Researcher: The target is ribosomal protein S17 from Sordariomycetes: MSSPVAKAARRVTHELHGVVVSAGLMDKTVKVRVGGQKWNKIVNKWFADPKHYLVHDPNSSLRTGDVVSIVPGWPTSQHKRHVVKRIIAPYGTPTAERPPVPTLGQRIADYEAKKAKKDERRAARRQEEENQRLEEKRLENEKKEAKRKAWEEAQQKRKPQTLASDVD

The starting minibinder is: QSEEERRRIEEFIEFLQDNLAYVLRKTGSPEALEVLRMYSRMSYEEKMRVARRMLSGEEPESNEDFIRKTREIIREVLS

Co-folded model of the target and the binder:
């Protein structure tokens, strides 16, 4: 099962929590810092181990300072590894005063709509390529027919009216 | 020095928010969520006071201890 719904269900188990460190620099993309703990055996202490992610924010709902939940995004883009799931703790503007974060159902519907448009464009491109191929073939056939006609006309001019006494 | 201490405090302010979010993810604890939301609403100066107290105290022994200590200190700072 590799449908978007099945992929989304599997992706929910890879949820991360992080802090938005920059918003508004890139269109519908934010940078999220996800903290971690790393044990250092030499000093027997936990150390901070932050990692940064580029996160898709489709409705531009996120602000710098927000604490958010993120999940892996659709695999169709090599640069968009995660998407916002929800705002855990908003910074400043209350969640109700912002564009809403899309639900999973809305994200699936948007993915399917975009895929349909992509398939439509690909089909149109293939049809145009086929039309071009057919036109090239038509032009080549016209050229061949013109050459055949020219050859036939040349043969008519080379058919001399010979006298019967010359032929045997 | 004062500049080095300030840098330590500023780094710890970021760590506190990161670690609260991390612990919430690991445990699903309602206490972690409450503390995260309290901390996130605090002013920078309030966060600095929390960070100073946390840095001067003993290192937490567990995620639960971290949440309990952070909650206690936040309440003292906000009182």
């Amino acid at each position: 099962m590799s449908s978007p719904v099945a992929k989304a269900a599997r992706r929910v188990t890879h949820e991360l929590h992080g802090v938005v460190v920059s918003a508004g620099l890139m269109d519908k993309t934010v940078k999220v810092r996800v903290g971690g703990q790393k044990w250092n055996k030499i000093v027997n202490k936990w150390f901070a181990d932050p990692k940064h992610y580029l996160v898709h924010d489709p409705n531009s709902s996120l602000r710098t300072g927000d604490v958010v939940s993120i999940v892996p995004g659709w695999p169709t883009s090599q640069h968009k590894r995660h998407v916002v799931k929800r705002i855990i703790a908003p910074y400043g503007t209350p969640t109700a005063e912002r564009p809403p974060v899309p639900t999973l159902g809305q994200r699936i519907a948007d993915y399917e709509a975009k895929k349909a448009k992509k398939d439509e464009r690909r089909a149109a491109r293939r049809q145009e390529e086929e039309n071009q191929r057919l036109e090239e073939k038509r032009l080549e056939n016209e050229k061949k027919e013109a050459k055949r006609k020219a050859w036939e006309e040349a043969q008519q001019k080379r058919k001399p009216q010979t006298l019967a006494s010359d032929v045997d | 020095q004062s500049e080095e201490e300030r840098r330590r405090i500023e780094e710890f302010i970021e760590f506190l928010q990161d670690n609260l979010a991390y612990v919430l993810r690991k445990t699903g604890s309602p206490e972690a969520l409450e503390v995260l939301r309290m901390y996130s609403r605090m002013s920078y100066e309030e966060k600095m006071r929390v960070a100073r107290r946390m840095l001067s105290g003993e290192e937490p022994e567990s995620n639960e201890d971290f949440i309990r200590k952070t909650r206690e200190i936040i309440r003292e700072v906000l009182s």

Modeller: Every structure and binding outcome here is a computed prediction, not a measurement.

Researcher: The first step is N63P, in binder helix 4, where the asparagine grazes target Q37. Does the binder hold on more or less avidly?

Modeller: Far less avidly, by prediction, so the starting design stays. No reliable bound structure emerges. Proline lacks a backbone NH and may disturb the helix.

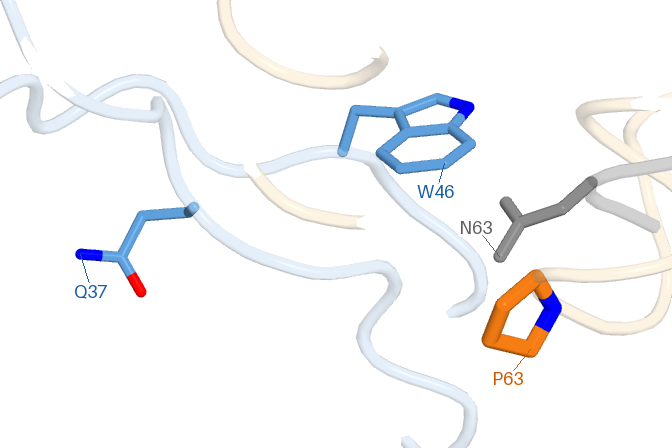
N63P near target Q37 and W46, with the old side chain gray, the new one orange and target residues blue. These views use one predicted model apiece and draw its polar contacts as dashes; some don't hold up in repeat predictions, and the text doesn't count them.

Researcher: Binder L33, in helix 2, lightly brushes target I88. Which way does L33Y shift affinity?

Modeller: Downward; predicted affinity drops, and leucine stays. The variant's placement is uncertain, but a larger ring with a polar tip may fit poorly here.

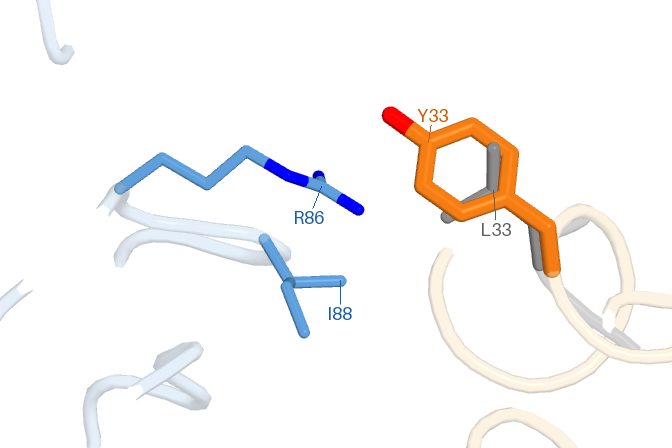
L33Y beside target R86 and I88.

Researcher: E59I changes a binder loop glutamate that just reaches target K45. What is expected relative to the best design so far?

Modeller: Binding is likely much impaired, with no dependable model of the complex. Losing a negative charge near that lysine may matter.

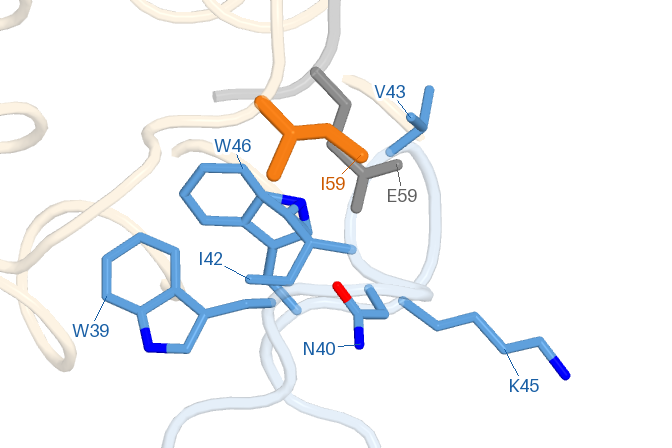
E59I near target W39, I42, K45 and W46.

Researcher: In helix 1, binder Y22 lies against the target's G35, G36 and Q37 loop. Does Y22R raise, lower or preserve binding?

Modeller: It lowers predicted binding sharply, leaving the new contacts unclear. Glycines expose backbone that a flat ring can cover, and a flexible, charged arginine probably substitutes poorly.

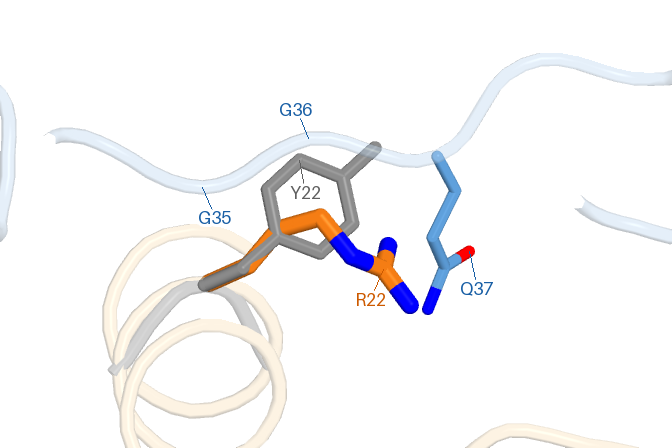
Y22R laid onto the earlier design's pose, with target G35, G36 and Q37.

Researcher: Binder L24, also in helix 1, nestles against target H17 and I88. After L24S, is binding tighter or looser?

Modeller: Far looser in the prediction, without a settled binding position. Small, polar serine presumably leaves this patch on the target's strands uncovered.

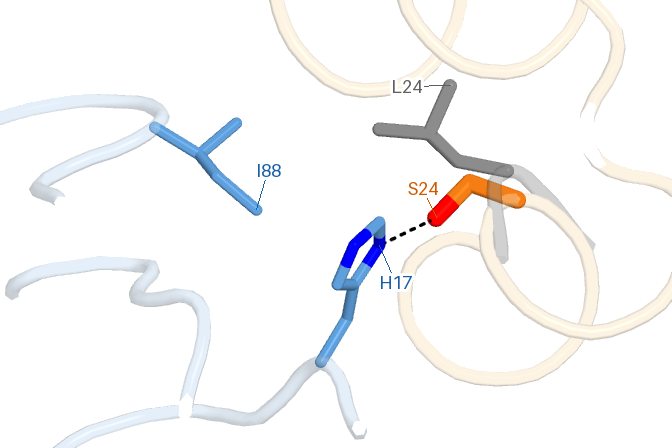
L24S facing target H17 and I88.

Researcher: N63Y returns to the binder asparagine that skims target Q37. Where does affinity go?

Modeller: Steeply down, as modelled, and the docking is uncertain. Both proline and tyrosine fare badly, so asparagine may support the binder's local shape. Its faint target contact doesn't explain the losses.

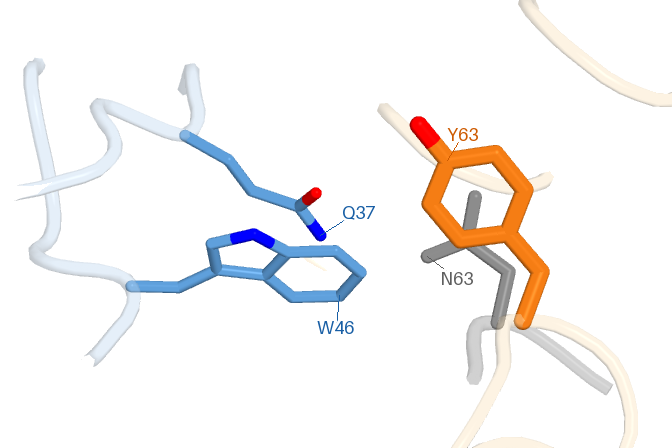
N63Y overlaid on the earlier design's pose, near target Q37 and W46.

Researcher: L24A shortens the binder leucine that meets target H17 and I88. How should it compare with the best design so far?

Modeller: Expected binding is much weaker, with no trustworthy arrangement. Alanine is nonpolar and favors helices, so together with serine it points to lost hydrophobic bulk as the likely problem.

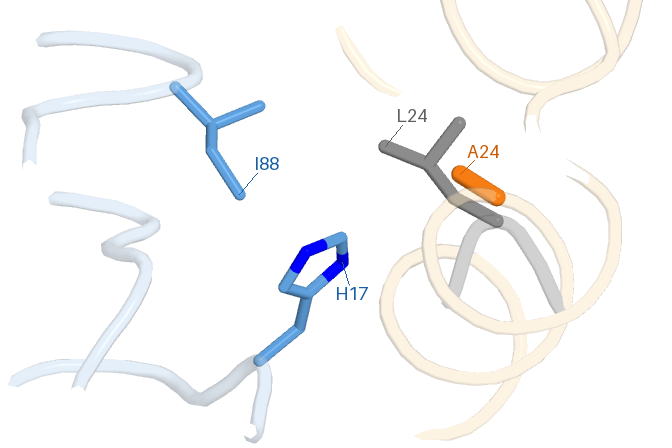
L24A placed on the earlier design's pose, with target H17 and I88.

Researcher: Binder R37, in helix 2, hydrogen-bonds to the backbone of target I88 but sits near the similarly charged target R86. Does R37P strengthen, weaken or preserve binding?

Modeller: It greatly weakens computed binding, and no clear complex forms. Proline removes the possible repulsion, but it cannot donate that hydrogen bond and probably distorts the helix.

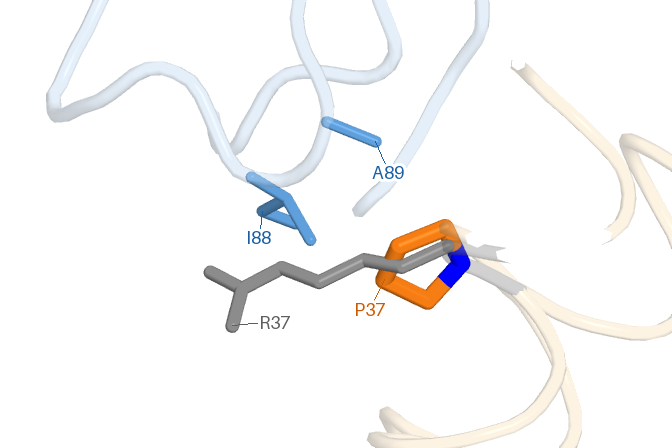
R37P laid onto the earlier design's pose, beside target I88 and A89.

Researcher: Binder S40, further along helix 2, makes glancing contact with target V67 and A89. Is binding more or less avid after S40F?

Modeller: Much less avid, the prediction says, with the geometry unresolved. Those neighbors are hydrophobic, but there may be no room for a ring.

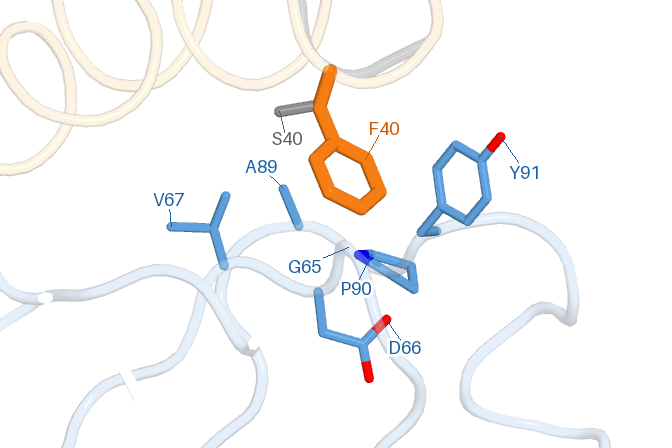
S40F overlaid on the earlier design's pose, among target V67, A89, P90 and Y91.

Researcher: E59L revisits the binder glutamate at the edge of target K45. In which direction does affinity move?

Modeller: Far downward in the model, again without reliable contacts. Leucine and isoleucine both do poorly, suggesting that this loop prefers a charged or polar residue.

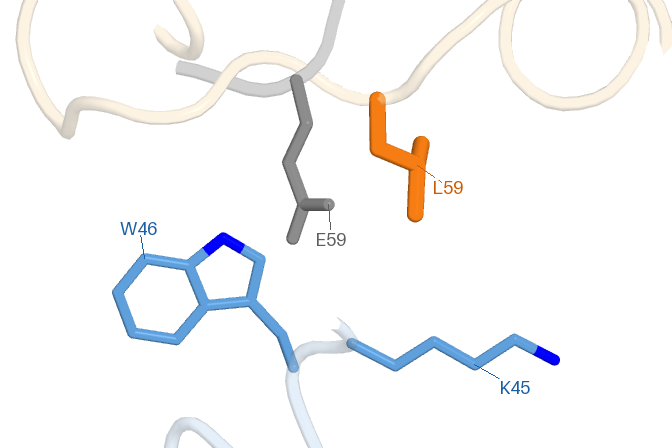
E59L near target K45 and W46.

Researcher: Binder E14, in helix 1, rests against target R33 and forms a salt bridge with it. What is expected of E14A against the best design so far, still the original?

Modeller: Binding is predicted to improve, and E14A is carried forward. Alanine only grazes target R33, while binder E11 gains contact with target W46. The bridge may be dispensable because binder D18 also pairs with that arginine, and alanine may steady the helix.

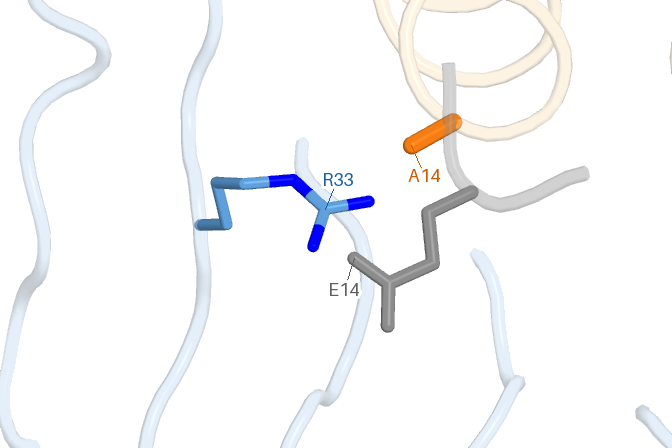
E14A beside target R33.

Researcher: One turn along, binder D18 leans on target R33 and makes that other salt bridge. Does D18M raise, lower or maintain binding?

Modeller: It lowers modelled binding severely, so aspartate stays. No convincing placement emerges. Methionine cannot pair with the arginine's charge, which probably matters with binder E14 already gone.

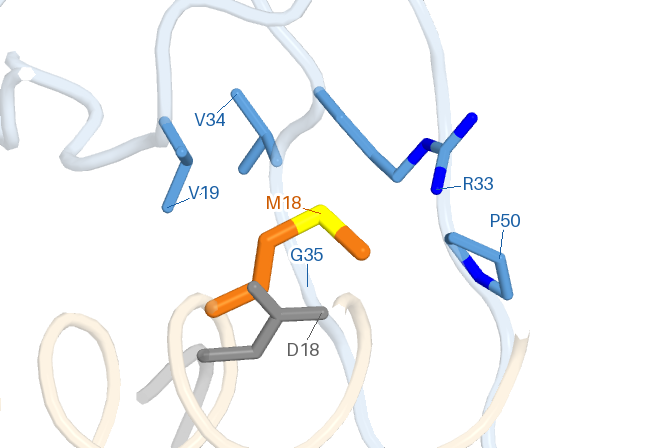
D18M near target V19, R33 and G35.

Researcher: Binder R25, in helix 1, touches target V12, E15 and H17. It hydrogen-bonds to the backbones of the first two, and through its own backbone to H17. Does R25Q bind more or less tightly?

Modeller: Apparently neither; predicted binding is about unchanged, so arginine stays. The binder shifts, and glutamine contacts target L16 and H17, keeping the H17 bond and adding one to that residue's backbone. Binder Y22 gains target G35, while binder E11 and F15 lose target W46 and binder F12 loses target W39. Gains and losses may cancel.

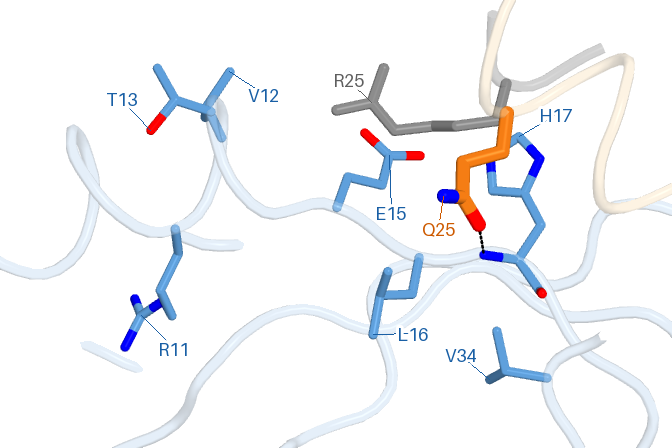
R25Q with target V12, E15, L16 and H17.

Researcher: Binder S40 now sits just within reach of target V67, A89 and Y91. Which way does S40M move affinity?

Modeller: Sharply downward, by prediction, with no well-defined complex. Flexible methionine fares badly as phenylalanine did, which suggests that this position needs a small side chain.

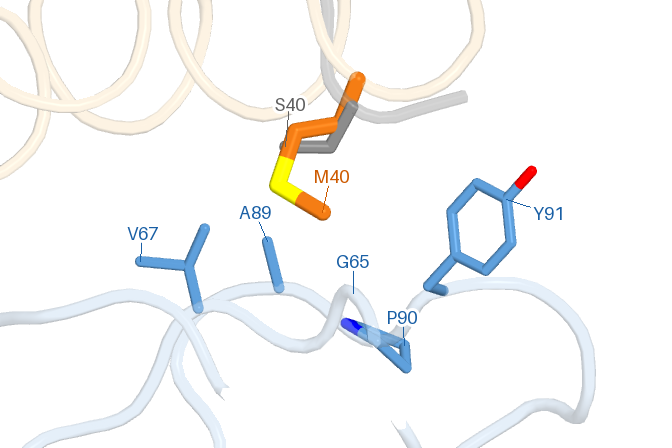
S40M among target V67, A89 and Y91.

Researcher: D18L puts leucine in place of the binder aspartate paired with target R33. How does it compare with the best design so far?

Modeller: Expected binding is heavily impaired, and its contacts can't be assigned. A second hydrophobic replacement doing poorly supports the idea that the charge pair matters.

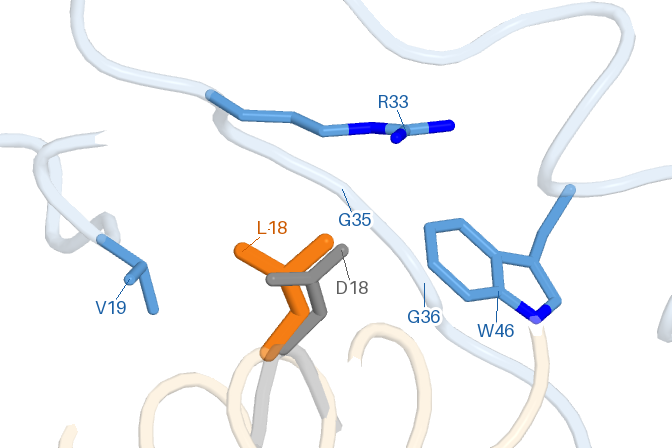
D18L near target V19, R33 and G35.

Researcher: Binder Q17, in helix 1, lies across target V19 and V67. Does Q17L raise, lower or preserve binding?

Modeller: It raises predicted binding, and the mutation joins E14A. Leucine touches the same valines, although binder E11 loses target W46. A nonpolar side chain probably suits these strand residues better than an amide, which is costly to take out of water.

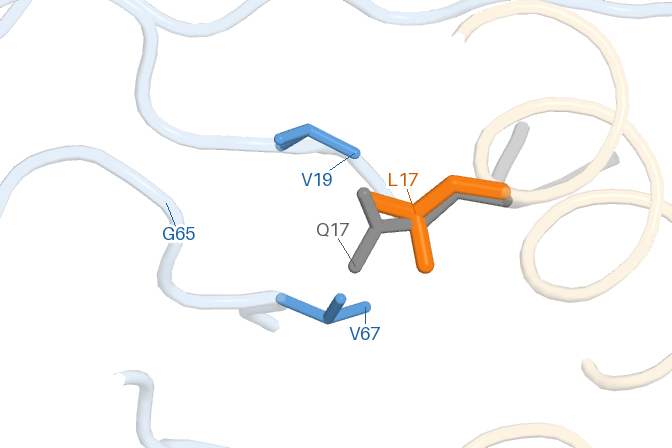
Q17L facing target V19, G65 and V67.

Researcher: Binder F15, in the same helix, currently contacts target I42. After F15W, is binding more or less avid?

Modeller: More avid, according to the prediction, and the mutation is kept. Tryptophan settles against target G36 and W46, and binder N19 takes up contact with G36 as binder Y22 loses it. The broader ring may cover this loop surface better.

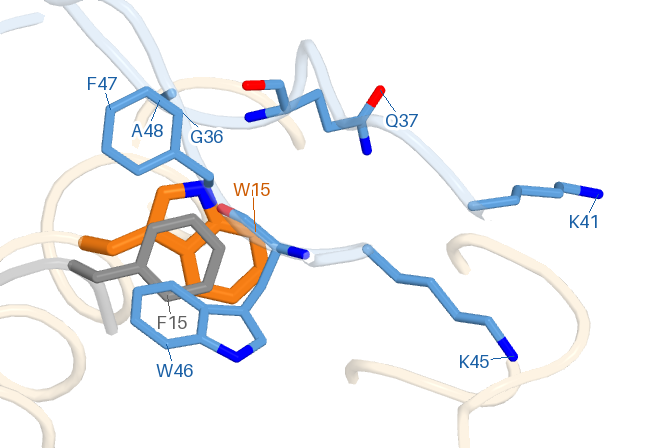
F15W near target G36, Q37 and W46.

Researcher: Which design is best overall?

Modeller: The one carrying E14A, F15W and Q17L. It is predicted to bind far better than the start, with a confidently modelled interface: QSEEERRRIEEFIAWLLDNLAYVLRKTGSPEALEVLRMYSRMSYEEKMRVARRMLSGEEPESNEDFIRKTREIIREVLS

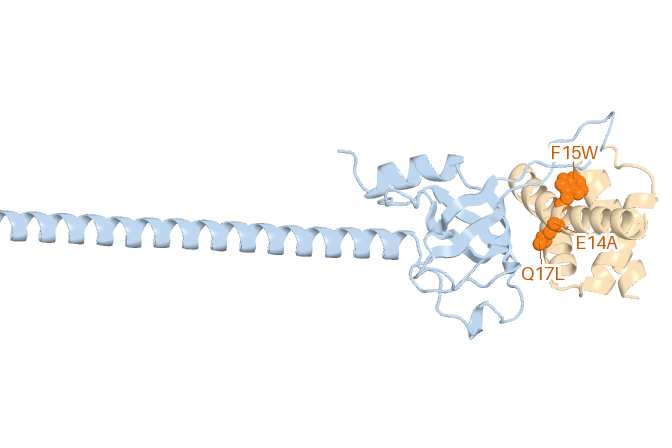
The final complex, with the target pale blue, the binder pale orange and the changed side chains as orange spheres.

Researcher: What does this target want from a binder?

Modeller: The predictions favor an interface carried mainly by helix 1. Against the target's strands, they favor leucine at binder position 17 for target V19 and V67, and at 24 for target H17 and I88. Against its loops, they favor aromatics: binder W15 on target G36 and W46, and binder Y22 on target Q37. Target R33 appears to need an acidic partner at binder position 18, while alanine does better than glutamate at 14. Position 25 accepts arginine or glutamine, both of which hydrogen-bond to target backbone. From helix 2, binder L36 covers target V67, and binder R37 bonds to the backbone of target I88.

On the binder, the predictions argue against shrinking L24, enlarging S40, or making D18 or E59 hydrophobic. They also disfavor arginine at 22, tyrosine at 33 or 63, and proline at 37 or 63. Even a residue that scarcely reaches the target can be costly to replace.